# Side-chain recognition between a minibinder and a YopX family protein

The target was a YopX family protein from the Bacillus subtilis group.

Target sequence: MNTAYRVWDGENMHYGDDVNLTLFIRDKVWTLYKDSAGLCPDIVASSQDGKSVLMWGTGLKDKSLYDGDIVKYGTFNYQKGVICYDTHQATFKIVPVLFYLENAGNGGWTGNSIRKTVPLKVIGDVYQNSELLVGVK

Starting binder sequence: SRIMTVIIKPTDEDEVEMELTRDDVLEIIREYENYLRQNGKPSDTIVTVDGKEFKLKEPEGLRNFREAVEN

The predicted pose of the binder on its target:
């Protein structure tokens, strides 16, 4: 089972492959801890701090894709999209930026399945590169 | 199945390298044929398969691409 994750803490992005991080999940609450020189690890982010976001990796082999990634994709009609998890179909999709911005927030996404035959390149994410959601490129 | 190294070079974009089977590449060819029917103009995309380049803008390019993959 793939457990790849990253956390946006409102300022910095933390990737779960950092051996100094521990993601603690209990019920519907999560807390990200980081090892410190002291006796107790530091709290870096939490679902309850009003600013942090937990994003899961897609688990696709040979791809390092996460929920919230901004990609350029397409074989012959190259465009921008956002990697989103569709809770209605239980799958990750590439959602064209316009549909991403129009989302009603119910967990369903209008987009395309992520196919290995469709070229794609990660160009940023919605937290660090929000300017890409409104640009022409 | 045999794995081919496929590089897609769109016009004015960075190229993307993929490891694809023959059936995957045949799917790309079918998608290009659909693209041609819908757009009426060839794409400037360049496809390289295991180091051999095919310019899809040219009729000979698509024909040679299809032949190299199908045979």
């Amino acid at each position: 089972m793939n457990t790849a994750y990253r956390v946006w803490d409102g300022e910095n992005m933390h990737y779960g492959d950092d051996v100094n991080l521990t993601l603690f999940i209990r019920d519907k609450v999560w807390t990200l801890y980081k090892d410190s020189a002291g006796l107790c690890p530091d709290i870096v982010a939490s679902s309850q701090d009003g600013k942090s976001v937990l994003m899961w990796g897609t688990g696709l082999k040979d791809k390092s894709l996460y929920d919230g990634d901004i990609v350029k994709y397409g074989t012959f009609n190259y465009q921008k999209g956002v990697i989103c998890y569709d809770t209605h179909q239980a799958t990750f999709k590439i959602v064209p930026v316009l549909f991403y911005l129009e989302n009603a927030g119910n967990g369903g996404w209008t987009g395309n399945s992520i196919r290995k035959t469709v070229p794609l390149k990660v160009i940023g994410d919605v937290y660090q590169n929000s300017e890409l959601l409104v640009g022409v490129k | 199945s045999r794995i081919m190294t496929v590089i897609i070079k769109p016009t004015d974009e960075d190229e993307v390298e993929m490891e694809l089977t023959r059936d995957d590449v045949l799917e790309i060819i079918r998608e290009y044929e659909n693209y041609l029917r819908q757009n009426g103009k060839p794409s400037d995309t360049i496809v390289t398969v295991d180091g051999k380049e095919f310019k899809l803008k040219e009729p000979e390019g698509l024909r040679n691409f299809r032949e190299a993959v199908e045979n």

All structures and binding effects described here were inferred by computation, and none was observed experimentally.

## The first helix and the second strand

Replacing Tyr32 with His in the binder's first helix was predicted to impair binding. Tyrosine had packed against target Phe76, and the variant could not be placed reliably on the target. The smaller, more polar ring may have covered the phenylalanine less well in this setting.

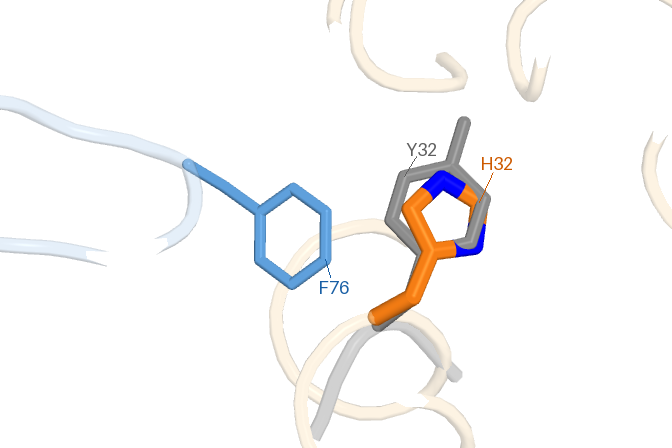
Tyr32 to His beside target Phe76, with the old side chain in gray, the new one in orange and the target in blue. Only one of the repeated predictions is pictured each time, with dashes for its possible hydrogen bonds; only those that persist from model to model count as bonds in the text.

Ile28 to Ala in the same helix, combined with Ser43 to Arg in a loop, reduced predicted binding. Ile28 had rested on target Phe76 and Thr117, while Ser43 only grazed Phe76. No dependable complex emerged, and either lost nonpolar surface or the bulky new charge could have been responsible.

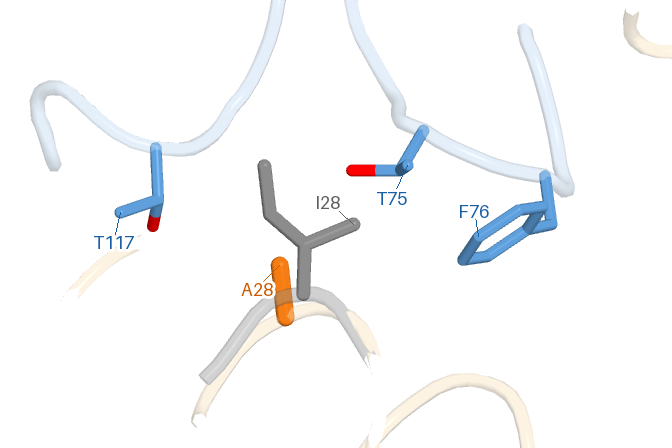
Ile28 to Ala near target Thr75, Phe76 and Thr117, with the variant laid onto the earlier design's pose.

With Val16 to Pro in the second strand, predicted binding was essentially unchanged. Valine had packed on target Pro119, whereas proline merely brushed Leu120. Binder Glu13 also lost contact with target Tyr78, and binder Glu27 with target Thr117. The contacts did not explain this tolerance, and the starting design remained the current lead.

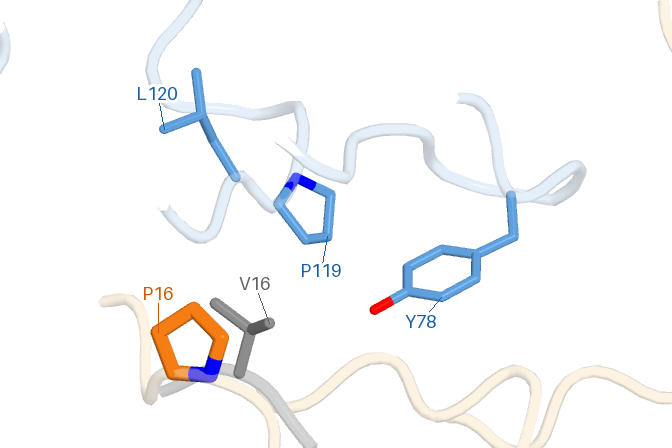
Val16 to Pro near target Tyr78, Pro119 and Leu120.

Asp24 to Ser, in the first helix, was predicted to diminish binding. Aspartate had lain against target Lys116 and Thr117, forming a salt bridge with the lysine. The serine variant had no well-defined binding mode, perhaps because its side chain was too short to maintain that packing.

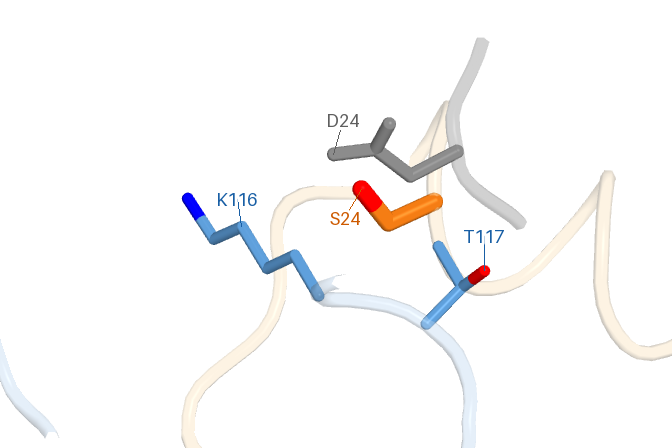
Asp24 to Ser beside target Lys116 and Thr117.

## The first strand and the helices

Pro10 to His, in the first strand, was predicted to boost binding. Proline had touched only target Tyr78. Histidine packed along the target loop from Thr75 to Tyr78 and hydrogen-bonded to the backbone of Gly74, suggesting that a flat ring with polar nitrogens suited this mixed surface. Binder Glu31 and Ser43 gained contacts with target Phe76, although binder Thr45 lost its packing there and Tyr35 left target Asn77. This variant became the current lead.

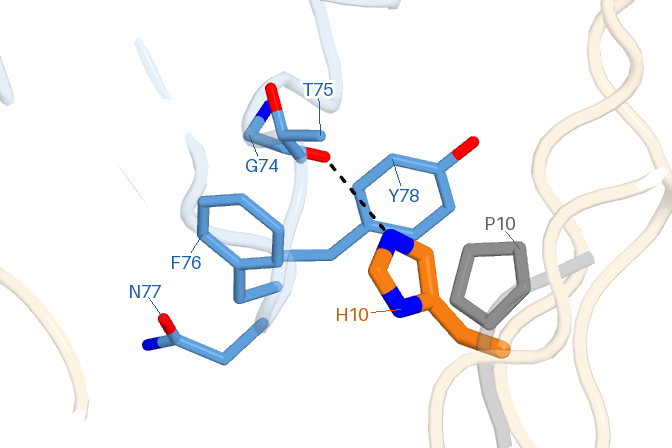
Pro10 to His along target Gly74, Thr75, Phe76, Asn77 and Tyr78.

Ile8 to Val in the first strand, together with Tyr32 to Phe, left predicted binding about the same. Valine kept the packing on target Pro119 and added a backbone hydrogen bond to Tyr78. Phenylalanine covered target Thr75 as well as Phe76, but binder Ile28 and Ser43 lost touch with Phe76. The gains and losses may have balanced, and neither replacement was kept.

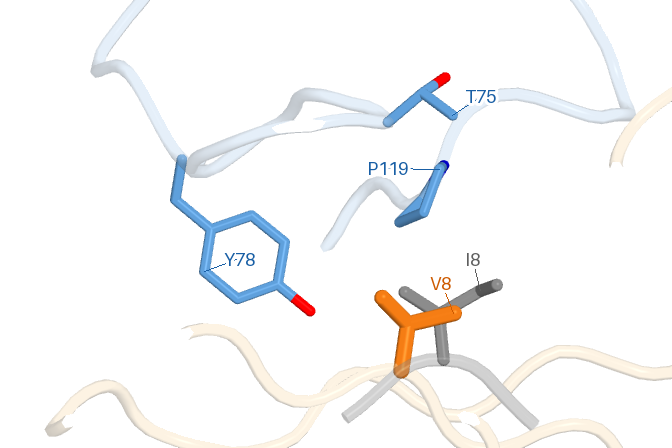
Ile8 to Val near target Thr75, Tyr78 and Pro119.

Predicted binding was also effectively unchanged by Gly61 to Ala in the second helix. Neither residue made steady contact with the target, so the added methyl group presumably mattered little. Binder Met18 gained packing on target Thr117, but the current lead stood.

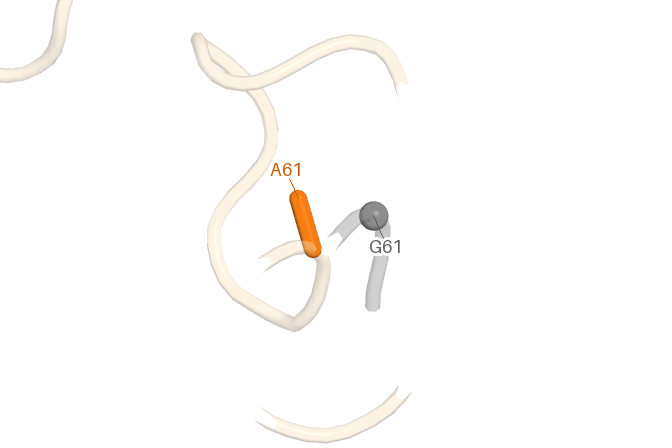
Gly61 to Ala, with no target residue close enough to be drawn.

Pairing Ile8 to Ala with Tyr32 to His sharply reduced predicted binding. The original residues had packed on target Pro119 and Phe76, respectively, and the variant found no reliable pose. Shrinking both may have loosened two nonpolar contacts at once, though their separate shares were unknown.

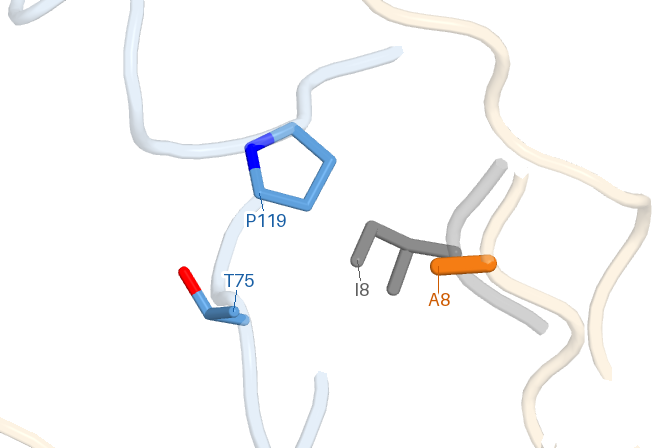
Ile8 to Ala near target Thr75 and Pro119, with the variant laid onto the earlier design's pose.

Glu31 to Asp and Tyr35 to Ile, a turn apart on the first helix, were together predicted to impair binding. Aspartate preserved the salt bridge to target Arg115 but lost glutamate's packing on Phe76. Isoleucine still touched Phe76, as tyrosine had, while binder Thr45 lost a hydrogen bond to the backbone of target Thr75. Thinner coverage of Phe76 was a plausible cause.

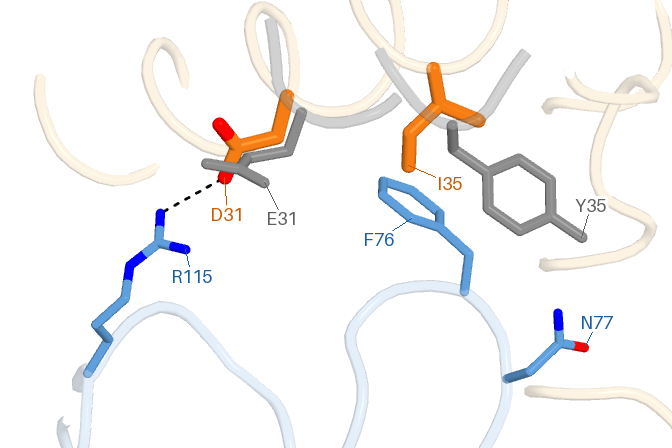
Glu31 to Asp and Tyr35 to Ile near target Phe76, Asn77 and Arg115.

## Around target Arg115, Lys116 and Thr117

Leu20 to Asp, in the second strand, was predicted to diminish binding greatly. Leucine had packed on target Lys116 and Thr117, and with aspartate the binder's placement became uncertain. A nearby lysine can look like an invitation for an acid, but its long hydrocarbon stem also offers a nonpolar surface.

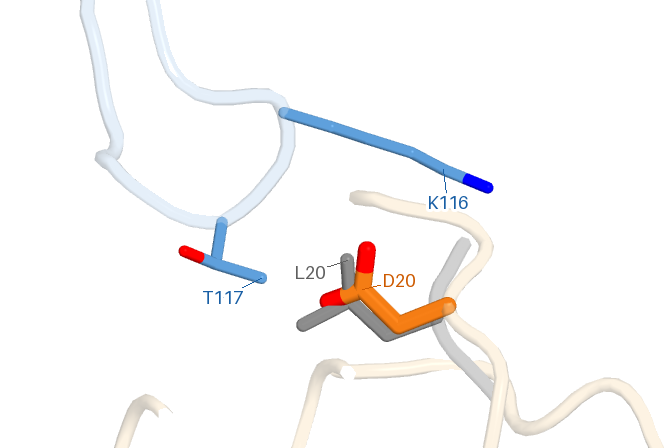
Leu20 to Asp beside target Lys116 and Thr117.

Leu20 to Arg likewise reduced predicted binding by a large margin. Again, leucine's packing gave way to a complex that could not be modelled confidently. Since both charges fared badly, the position probably needed a nonpolar side chain, whether for the interface or for the binder's own fold.

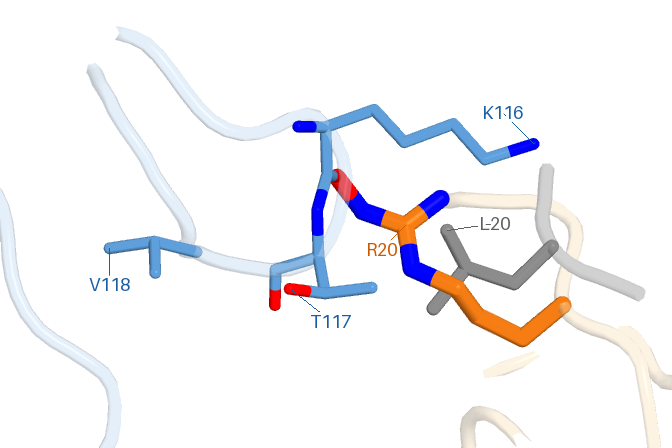
Leu20 to Arg near target Lys116, Thr117 and Val118.

When Asp24 to Glu was combined with Glu27 to Ala in the first helix, predicted binding was reduced. Glu24 retained the packing on target Lys116 and Thr117 and the salt bridge to Lys116. Ala27, however, made no steady contact where glutamate had paired with target Arg115. That missing charge pair was the likelier cause, although neither replacement was tested alone.

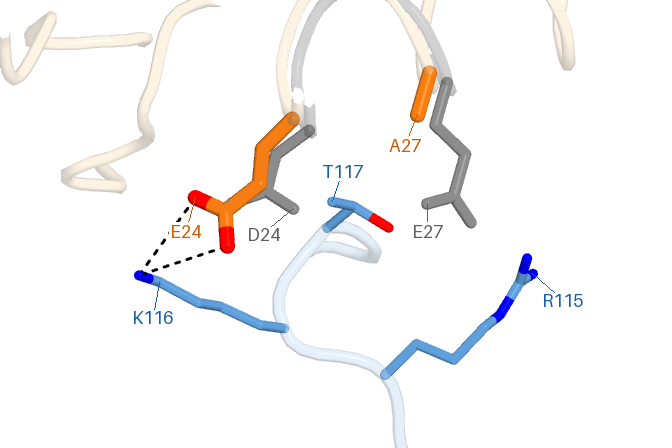
Asp24 to Glu and Glu27 to Ala near target Arg115, Lys116 and Thr117.

## The target loop from Gly74 to Tyr78 and its flanks

His10 to Gln with Tyr32 to Ile was predicted to impair binding. Glutamine hydrogen-bonded to the target backbone at Gly74, Thr75 and Tyr78 but lost histidine's packing on Asn77, while isoleucine still touched Phe76. Binder Asp14 also switched its salt bridge from target Lys121 to Lys72, which binder Glu13 released. The added hydrogen bonds apparently could not offset the removal of both rings and this rearrangement.

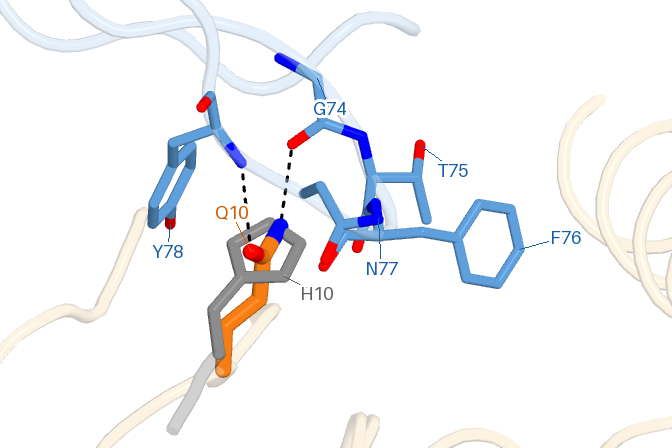
His10 to Gln along target Gly74, Thr75, Phe76, Asn77 and Tyr78.

Asp24 to Gln with Tyr32 to His was predicted to improve binding. Glutamine gave up target Lys116, salt bridge included, but kept the packing on Thr117. His32 packed on target Thr75 and Phe76 and hydrogen-bonded to the Thr75 backbone. Binder His10 gained a hydrogen bond to the backbone of target Phe76, and binder Val16 reached target Tyr78 and Leu120, although some other contacts with Thr75 and Phe76 lapsed.

Both replacements entered the current lead, and neither could be credited alone. His32 had been unfavorable in the starting design and alongside Ala8, so its effect seemed to depend on the residues accompanying it.

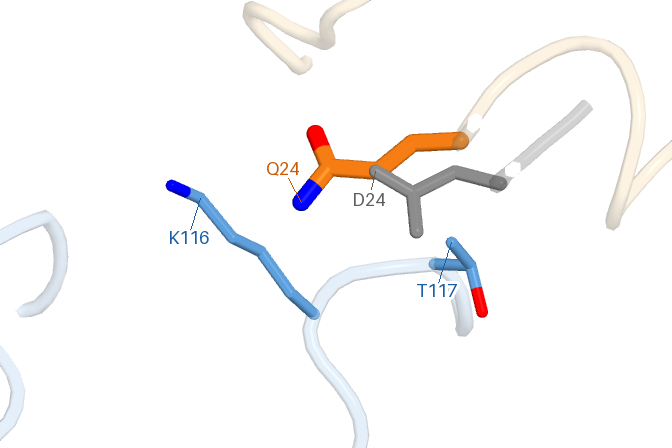
Asp24 to Gln beside target Lys116 and Thr117.

Predicted binding was improved by Thr11 to Asn, in the loop after the first strand. Threonine had made no steady contact, and asparagine only skimmed target Asn77. The benefit may have come indirectly through loop shape, since binder Asp14 gained a backbone hydrogen bond to target Tyr78 and binder Ser43 packed on target Phe76 again. Asn11 was carried forward.

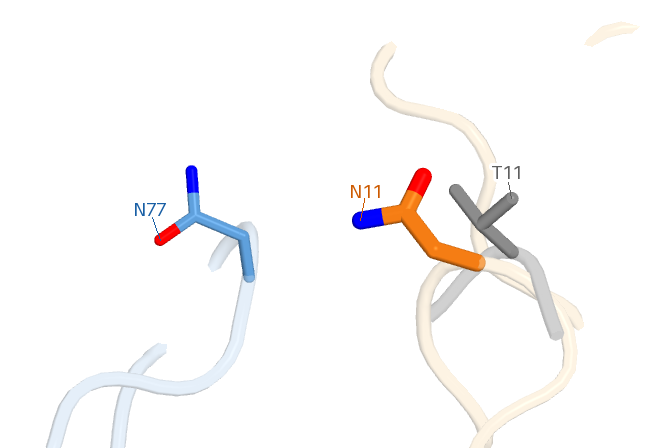
Thr11 to Asn near target Asn77.

Glu13 to Asn, in the same loop, was predicted to diminish binding severely. Glutamate had packed on target Tyr78, whereas the shorter asparagine made no lasting contact. Binder Ile8 and Asp14 both lost their backbone hydrogen bonds to that tyrosine, and binder Ile28 left target Thr117. Despite some new packing by binder His10 and Asp14, the pattern suggested that Glu13 had helped align the wider interface.

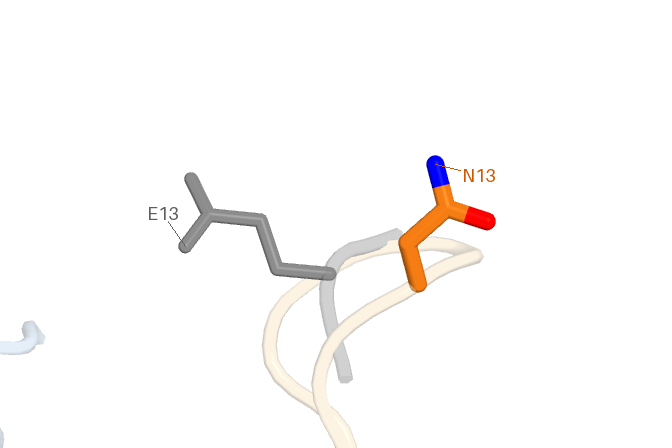
Glu13 to Asn, with the old binder laid onto the new pose and no target residue close enough to be drawn.

Asn11 to His together with Leu20 to Val greatly reduced predicted binding. Asn11 had lightly touched target Asn77, and Leu20 had packed on target Lys116, but the variant yielded no trustworthy pose. The earlier sensitivity of position 20 cast suspicion on the shorter valine, though histidine might also have disturbed the loop.

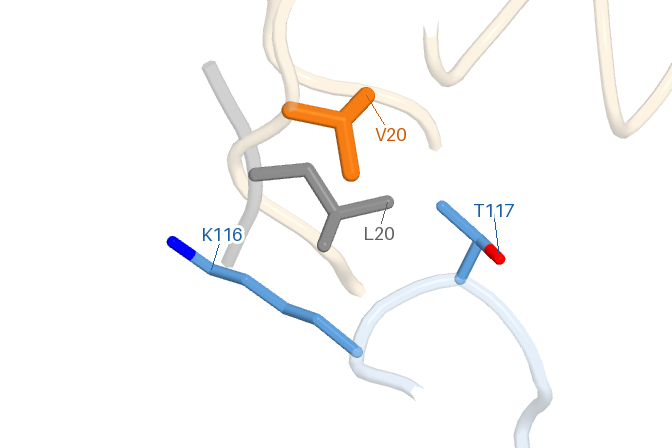
Leu20 to Val beside target Lys116 and Thr117.

## What the target wants from a binder

The best design carried Pro10 to His, Thr11 to Asn, Asp24 to Gln and Tyr32 to His. Its predicted binding was much improved over the start, and its interface was modelled with confidence.

Final binder sequence: SRIMTVIIKHNDEDEVEMELTRDQVLEIIREHENYLRQNGKPSDTIVTVDGKEFKLKEPEGLRNFREAVEN

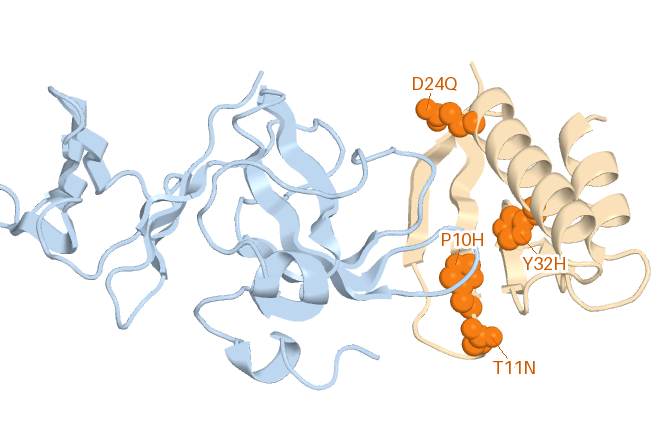
The final complex, with the target in pale blue, the binder in pale orange and the side chains that differ from the start as orange spheres.

Along the target loop from Gly74 to Tyr78, the predictions favored side chains that could both pack and hydrogen-bond to the backbone. Binder His10 did so, as did His32 in a design containing His10 and Gln24. Binder Glu31, Tyr35 and Ser43 completed the cover of target Phe76. In the binder's loop, Asn11 and the long side chain of Glu13 were preferred, while Asp14 paired with target Lys72 and Lys121.

Elsewhere, the modelled interface rested on nonpolar packing by binder Ile8, Val16 and Met18 on target Pro119, Leu20 on target Lys116, and Ile28 on target Thr117. Acidic side chains at binder positions 27 and 31 met target Arg115, whereas position 24 could be neutral, with glutamine reaching target Thr117.

The predictions argued most strongly against a charge at binder position 20 and Asn at 13, and also against Ser at 24. On the weaker evidence of paired replacements, they discouraged Ala at 8, 27 or 28, Val at 20, and shorter side chains at 31 and 35.